# Minibinder variants against a putative Rhodobacterales head-tail adaptor

The target was a putative head-tail adaptor from Rhodobacterales, or possibly one domain of it.

Target sequence: MRTPRLSRRLRLEAPIHAPDGSGGFTKGWFELGALWAEVAPAGPRLAAQPGAIETKLPLKVTVRAAPYGSPSRPEPGQRFRDGARVFPIASVADDAAGRFLLCLAHEEAAL

Starting binder sequence: LLSLRNAREKLEELLRSQGEHEARYRVIRADDRRGNYEFEVRTPRGRYLVRFIEGEMYVRALPQ

Modelled complex:
Amino acid sequence: MRTPRLSRRLRLEAPIHAPDGSGGFTKGWFELGALWAEVAPAGPRLAAQPGAIETKLPLKVTVRAAPYGSPSRPEPGQRFRDGARVFPIASVADDAAGRFLLCLAHEEAAL
Amino acid sequence: LLSLRNAREKLEELLRSQGEHEARYRVIRADDRRGNYEFEVRTPRGRYLVRFIEGEMYVRALPQ
Repeated sequence: MRTPRLSRRLRLEAPIHAPDGSGGFTKGWFELGALWAEVAPAGPRLAAQPGAIETKLPLKVTVRAAPYGSPSRPEPGQRFRDGARVFPIASVADDAAGRFLLCLAHEEAAL
Repeated sequence: LLSLRNAREKLEELLRSQGEHEARYRVIRADDRRGNYEFEVRTPRGRYLVRFIEGEMYVRALPQ
């Protein structure tokens, strides 16, 4: 792997689900911290044919490795955020050398 | 749109669900026109900023 350019500052957020007292749930996000990342297109291309069933574009979000269990280590189910832009995390893997984390994500609007 | 009263109710329920029965909070910003609110929350565990933006809640720990 070439050396990634970790030039975007992203916030890492964990989901909150809390009862709202009326039988529903309050959804929210807890900010775990900020980290420097590279965001690039990744993975298999999503073809528009036949009829483009899945429209989420995969993104690779690369950050520096963090120990397992660290509060700043990305995990599946969390998301990255850059202002109004949000990137839910589907999976996290170490690179071969163990220097970086390769997070599979996609972009969706939060606001 | 989320009202200030509804935002406070949601914050209070969050605090209750987390066992934060001694938490205190105050409104530090309210924008009823957009339904956006900010609370400073103080608990025995620490201080937090809780923001409601377009109906979604965001929580961040503050330095003590």

All structures and outcomes here were computed, so gains and losses refer to predictions and not to measured affinities.

## 1. Threonine in place of Arg60

Threonine in place of the binder's Arg60, on strand 4, gave a predicted loss. Arginine had rested against target Glu31, whereas the variant could not be placed reliably on the target. Removing a long, positive side chain beside an acidic one may have been costly in this background. The starting design remained the parent sequence, the best so far and the basis for the next round.

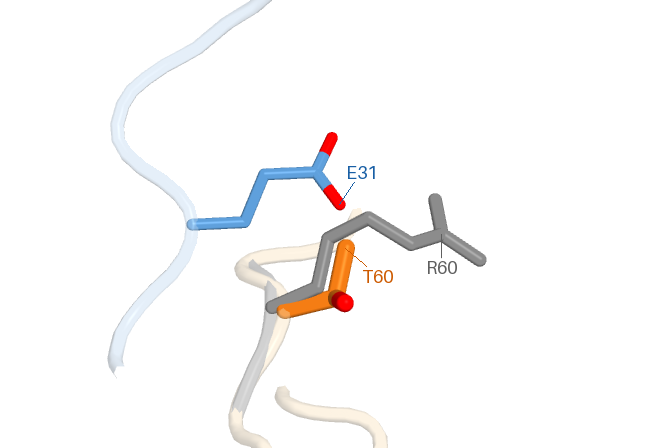
Threonine in place of Arg60 near target Glu31, overlaid on the parent's pose, with the old side chain gray, the new one orange and target residues blue. Only one of the repeated predictions is pictured each time, with dashes for its possible hydrogen bonds; the discussion ignores those that don't recur across predictions.

## 2. Histidine in place of Arg51

Histidine in place of Arg51, on binder strand 3, was predicted to weaken binding and was dropped. Arginine had made no consistent contact with the target, and the variant's position was uncertain, so the contacts did not explain the loss.

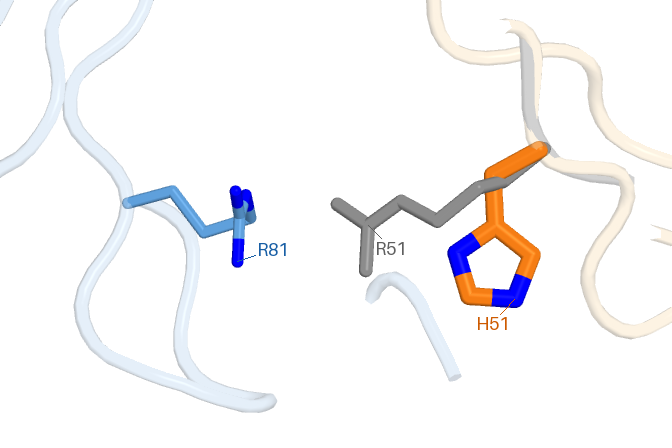
Histidine in place of Arg51, overlaid on the parent's pose, with target Arg81.

## 3. Phenylalanine in place of Tyr58, methionine in place of Arg60

Phenylalanine in place of Tyr58 and methionine in place of Arg60, both on binder strand 4, produced a predicted loss. Tyrosine had grazed target Glu13, Trp29, Arg79 and Arg81, while arginine had lain against target Glu31. No dependable complex emerged, and this round alone could not divide the blame. Neither substitution was kept.

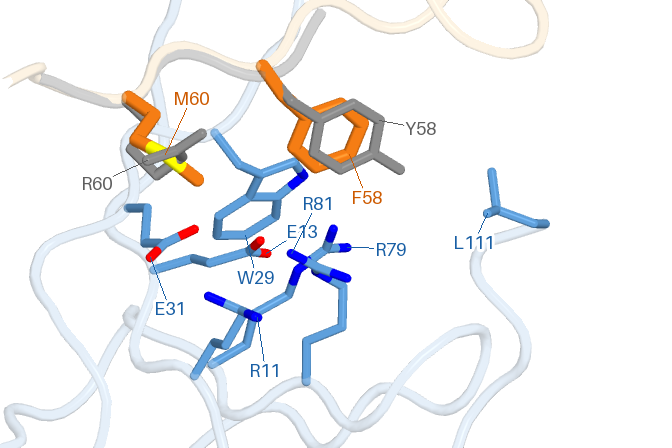
Phenylalanine in place of Tyr58 and methionine in place of Arg60, overlaid on the parent's pose, with target Arg11, Glu13, Trp29, Glu31, Arg79 and Arg81.

## 4. Phenylalanine in place of Tyr58

On its own, phenylalanine in place of the binder's Tyr58 left predicted binding about the same, and the parent sequence stood. The ring settled against target Trp29, which tyrosine had only brushed, while binder Met57 lost contact with target Gly28. The hydroxyl therefore seemed dispensable, pointing to methionine, or the combination, as the problem in round 3.

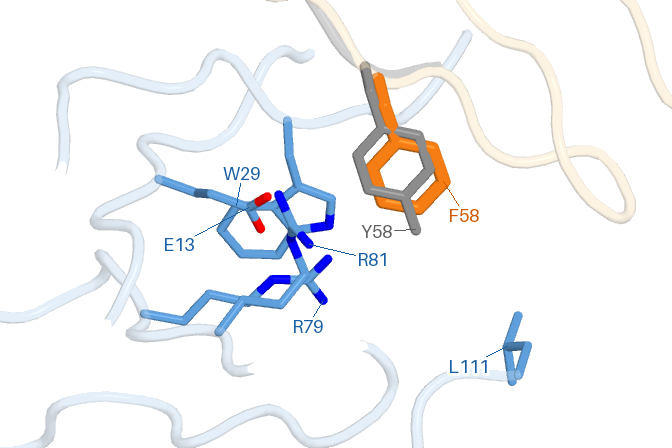
Phenylalanine in place of Tyr58, with target Glu13, Trp29, Arg79, Arg81 and Leu111.

## 5. Aspartate in place of Ser17, arginine in place of Glu56

Aspartate in place of Ser17 on binder helix 1, combined with arginine in place of Glu56 on strand 4, was predicted to weaken binding. Serine had lightly touched target Ala18 and Pro19, and glutamate had hydrogen-bonded to target Trp29. The variant had no well-defined placement and was set aside. Reversing the charge at position 56 may have disrupted that bond, but neither substitution was tested alone.

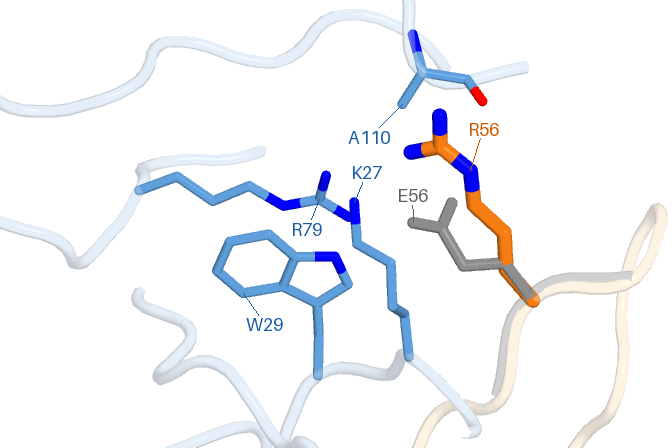
Arginine in place of Glu56, overlaid on the parent's pose, with target Lys27, Trp29, Arg79 and Ala110.

## 6. Alanine in place of Glu13, lysine in place of Arg51

Alanine in place of Glu13 on binder helix 1 and lysine in place of Arg51 on strand 3 together brought a predicted gain. Both entered the parent sequence. Glutamate had lain against target Pro19 and Asp20, and alanine kept only the Asp20 contact. Position 51 had no regular target partner before or after, and binder Met57 lost contact with target Gly28. Removing a negative charge beside an aspartate plausibly eased repulsion, although a contribution from lysine could not be excluded.

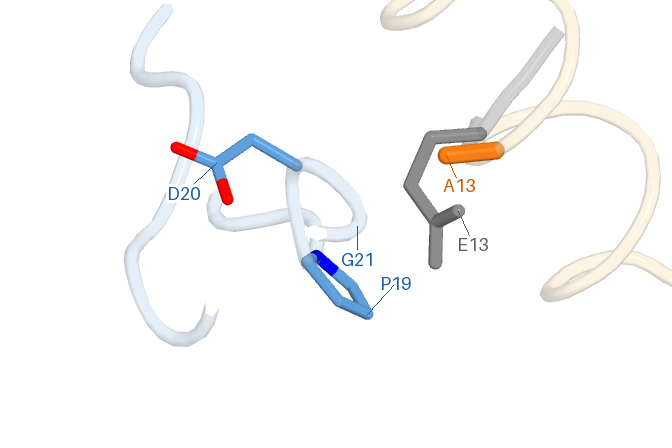
Alanine in place of Glu13, with target Pro19, Asp20 and Gly21.

## 7. Proline in place of Ala61

Proline in place of Ala61, on binder strand 4, was predicted to strengthen binding and was carried forward. Alanine had made no lasting target contact, but proline sat against target Phe30 and Glu31. Its ring probably supplied useful nonpolar surface and may have stiffened the end of the strand. The new model also brought binder Arg60 close to another positive side chain, target Arg11.

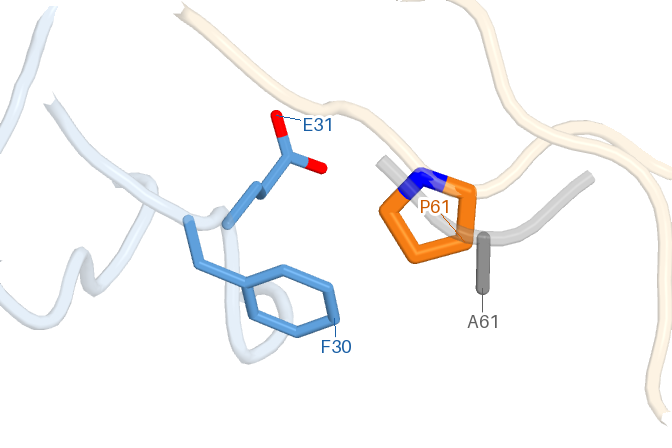
Proline in place of Ala61, with target Phe30 and Glu31.

## 8. Phenylalanine in place of Glu56

With phenylalanine in place of the binder's Glu56, the predicted loss was large. In the current parent sequence, glutamate lay along target Lys27, while the variant found no reliable fit. An uncharged aromatic ring presumably suited this positive neighbor less well than a flexible, acidic side chain did. Glutamate stayed.

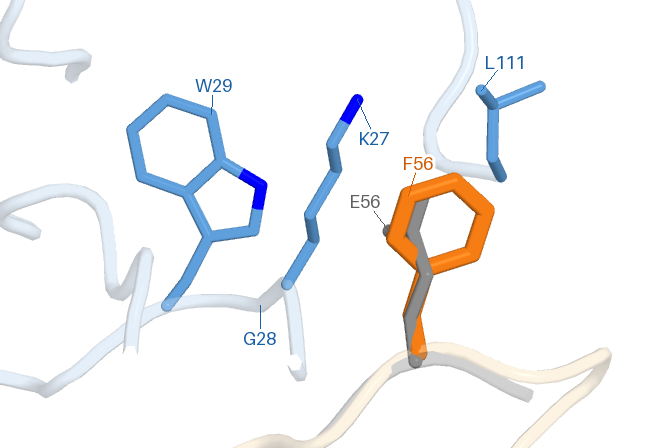
Phenylalanine in place of Glu56, overlaid on the parent's pose, with target Lys27, Gly28, Trp29 and Leu111.

## 9. Proline in place of Glu56

Proline in place of binder Glu56 was predicted to weaken binding sharply and was discarded. Glutamate's contact with target Lys27 gave way to an uncertain complex. Proline lacks both the charge and a backbone amide hydrogen, so it may also have distorted the strand just before binder Met57, which paired with the target's backbone.

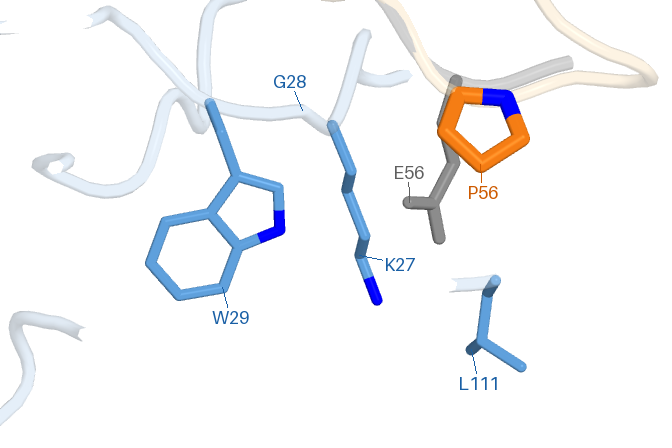
Proline in place of Glu56, overlaid on the parent's pose, with target Lys27, Gly28, Trp29 and Leu111.

## 10. Valine in place of Phe52, arginine in place of Gly55

Valine in place of Phe52 on binder strand 3, with arginine in place of Gly55 in the following loop, caused a large predicted loss. Phenylalanine had not consistently reached the target, and glycine had only skimmed target Lys27. The variant's docking was unresolved. Either substitution might have disturbed the binder's own fold, since aromatic rings often fill cores and glycine eases tight turns. Neither was retained.

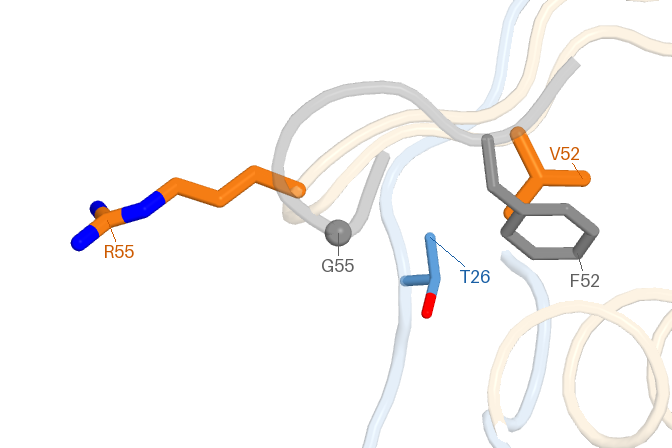
Arginine in place of Gly55 and valine in place of Phe52, with target Thr26.

## 11. Aspartate in place of Glu56, glutamate in place of Tyr58

Aspartate in place of Glu56 and glutamate in place of Tyr58, on binder strand 4, were predicted to weaken binding greatly, leaving the parent sequence unchanged. The old side chains had rested on target Lys27 and Trp29, respectively, and no trustworthy arrangement was found for the variant. Shorter reach at position 56, the missing ring at 58, or both could have been responsible.

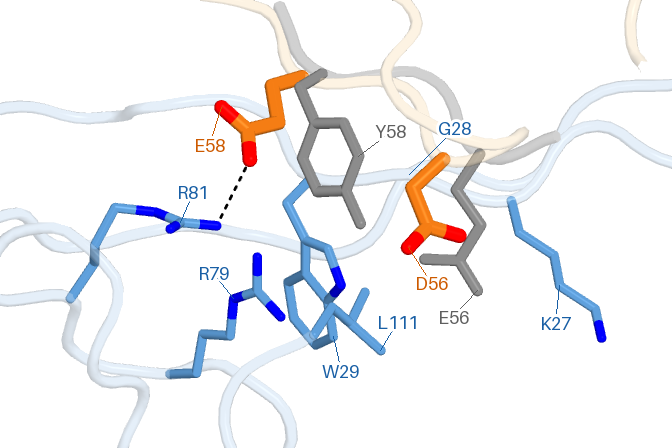
Glutamate in place of Tyr58 and aspartate in place of Glu56, with target Lys27, Gly28, Trp29, Arg79 and Arg81.

## 12. Threonine in place of Arg60

Threonine in place of the binder's Arg60, tried on the current parent sequence, yielded a predicted gain and was kept. Arginine had been close to target Arg11 since round 7, whereas the small, neutral threonine just grazed target Glu31. Relief of charge repulsion was the likely benefit. The same substitution had given a predicted loss in round 1, before the arginines drew together, so its value appeared to depend on the surrounding sequence.

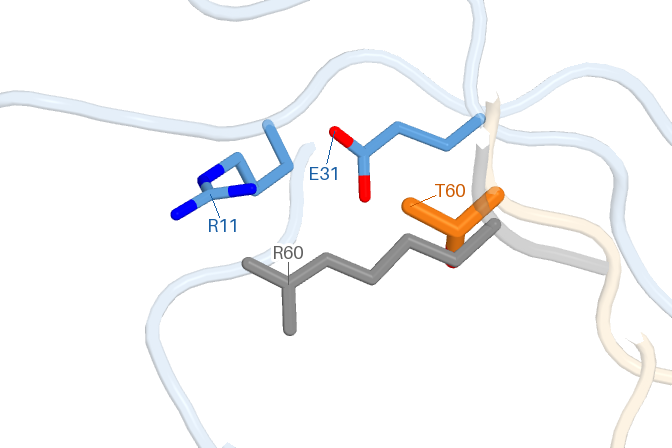
Threonine in place of Arg60, with target Arg11 and Glu31.

## 13. Asparagine in place of Val59

Asparagine in place of Val59, on binder strand 4, led to a large predicted loss and was dropped. Valine had nestled against target Ile16 and Phe30 and formed backbone hydrogen bonds with target Trp29 and Glu31. The variant docked differently, with asparagine touching target Ile16 and pairing with the backbone of target His17. A polar amide probably suited the hydrophobic patch poorly, and asparagine also favors strands less than valine does.

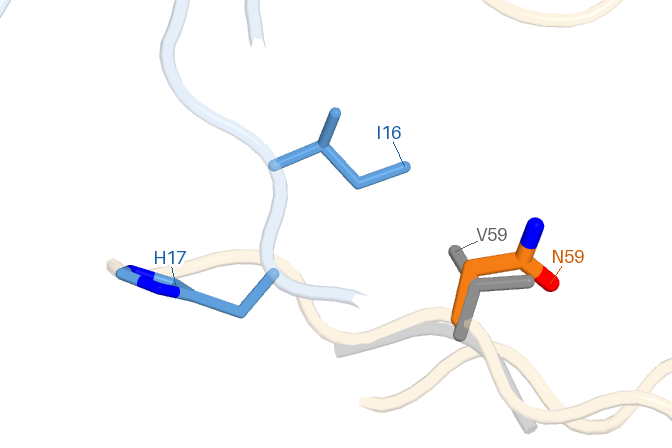
Asparagine in place of Val59, with the old binder overlaid on the variant's pose beside target Ile16 and His17.

## 14. Leucine in place of Ala13

Leucine in place of Ala13, on binder helix 1, was predicted to weaken binding substantially, so alanine stayed. Both side chains touched target Asp20, but with leucine, binder Lys10 lost its salt bridge to that aspartate and binder Glu56 lost contact with target Lys27. The extra bulk may have shifted the binder enough to separate these pairs.

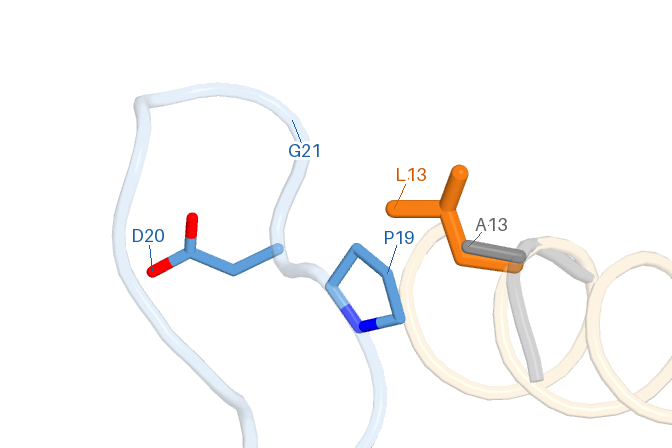
Leucine in place of Ala13, with target Pro19, Asp20 and Gly21.

## 15. Arginine in place of Leu14

For arginine in place of Leu14, on binder helix 1, the result was a large predicted loss. Leucine had made glancing contact with target Ala18, and the variant could not be positioned with any certainty. A long, charged side chain was probably hard to accommodate in this nonpolar setting. The parent sequence was retained.

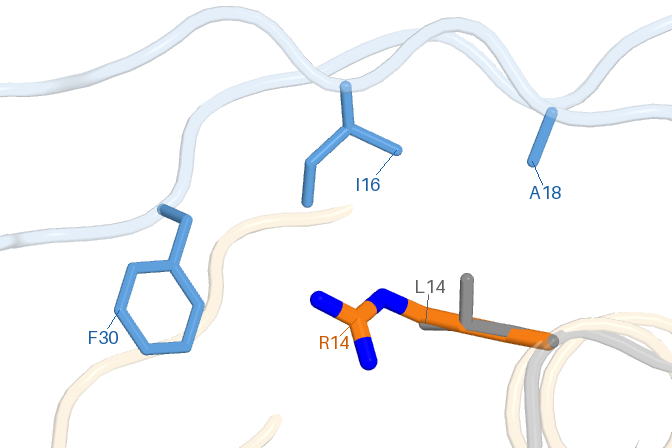
Arginine in place of Leu14, overlaid on the parent's pose, with target Ile16, Ala18 and Phe30.

## 16. Arginine in place of Tyr58

Arginine in place of the binder's Tyr58 was predicted to weaken binding severely and was not adopted. Tyrosine had leaned on target Trp29, while the variant lacked a dependable binding mode. Since phenylalanine had been tolerated in round 4, the aromatic ring seemed to matter. A positive charge near target Arg79 may have added to the cost.

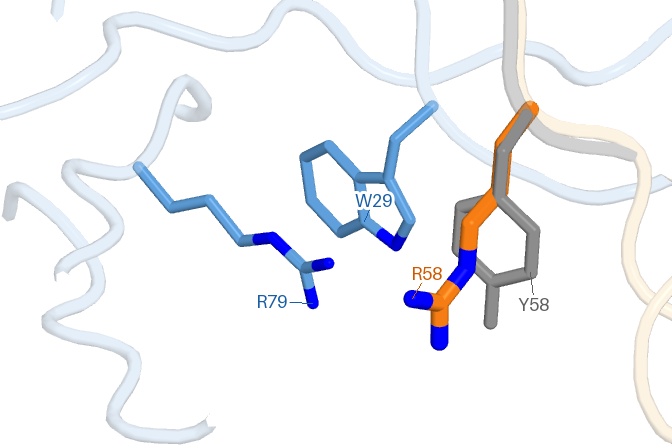
Arginine in place of Tyr58, overlaid on the parent's pose, with target Trp29 and Arg79.

## 17. Phenylalanine in place of Leu14

Phenylalanine in place of binder Leu14 gave a predicted gain and joined the parent sequence. Where leucine had scarcely reached target Ala18, the ring pressed against target Ile16. The larger nonpolar side chain apparently filled the space between helix and target better, even though binder Pro61 lost its contact with target Phe30.

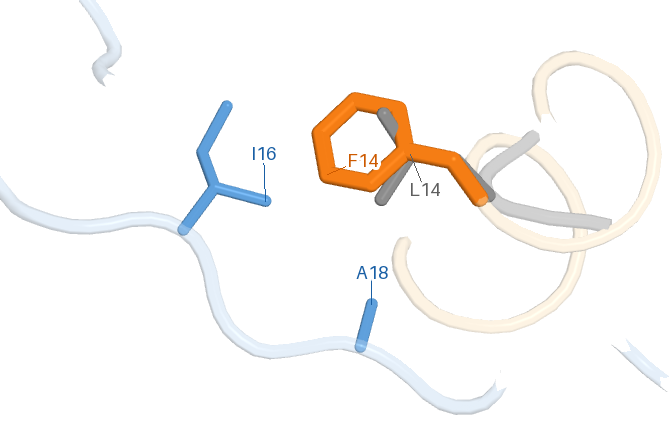
Phenylalanine in place of Leu14, with target Ile16 and Ala18.

## 18. Tyrosine in place of Met57

Tyrosine in place of Met57, on binder strand 4, resulted in a large predicted loss and was discarded. Methionine had fitted against target Ile16 and Thr26, with backbone hydrogen bonds to target Lys27 and Trp29. No convincing complex was obtained with tyrosine, whose rigid ring may have been too wide for a space that suited a flexible chain.

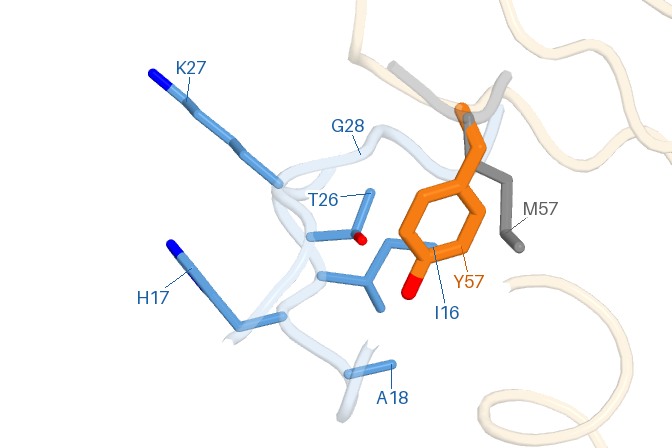
Tyrosine in place of Met57, with target Ile16, His17, Ala18, Thr26, Lys27 and Gly28.

## The best design and what the target favored

The best design came from round 17 and represented a large predicted gain over the start. It carried alanine in place of Glu13, phenylalanine in place of Leu14, lysine in place of Arg51, threonine in place of Arg60 and proline in place of Ala61.

Final binder sequence: LLSLRNAREKLEAFLRSQGEHEARYRVIRADDRRGNYEFEVRTPRGRYLVKFIEGEMYVTPLPQ

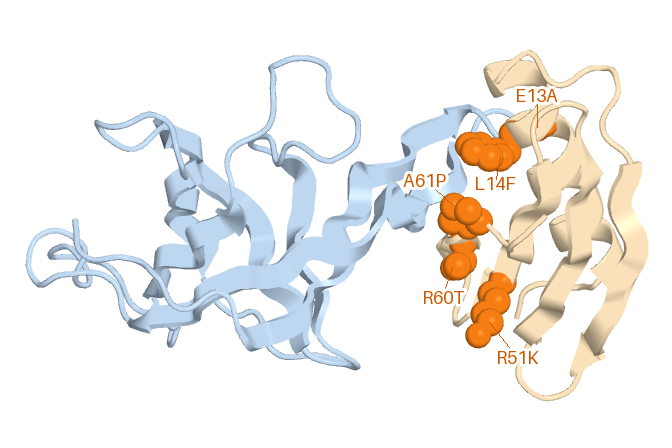
The whole final complex, with the target pale blue, the binder pale orange and side chains that differ from the start as orange spheres.

The final interface was confidently modelled and centered on binder strand 4, where Met57 and Val59 paired with the backbone of target Lys27, Trp29 and Glu31. The predictions favored nonpolar cover beside this pairing: flexible Met57, branched Val59 and aromatic Phe14 on target Ile16, with binder Tyr48 and Val59 on target Phe30. Along the binder strand, they preferred glutamate at 56 beside target Lys27, an aromatic ring at 58 against target Trp29, and proline at 61 against target Glu31. Threonine at 60 was favored only in the later background that included Pro61. On the binder helix, a small residue at 13 and a salt bridge from Lys10 suited target Asp20.

The predictions argued against leucine at binder position 13, arginine at 14 or 58, phenylalanine or proline at 56, tyrosine at 57 and asparagine at 59. Like charges facing target Asp20 or Arg11 also seemed best avoided. Histidine at 51 and the paired substitutions at 52 and 55 were disfavored too, so binder positions with little target contact were not necessarily free to vary.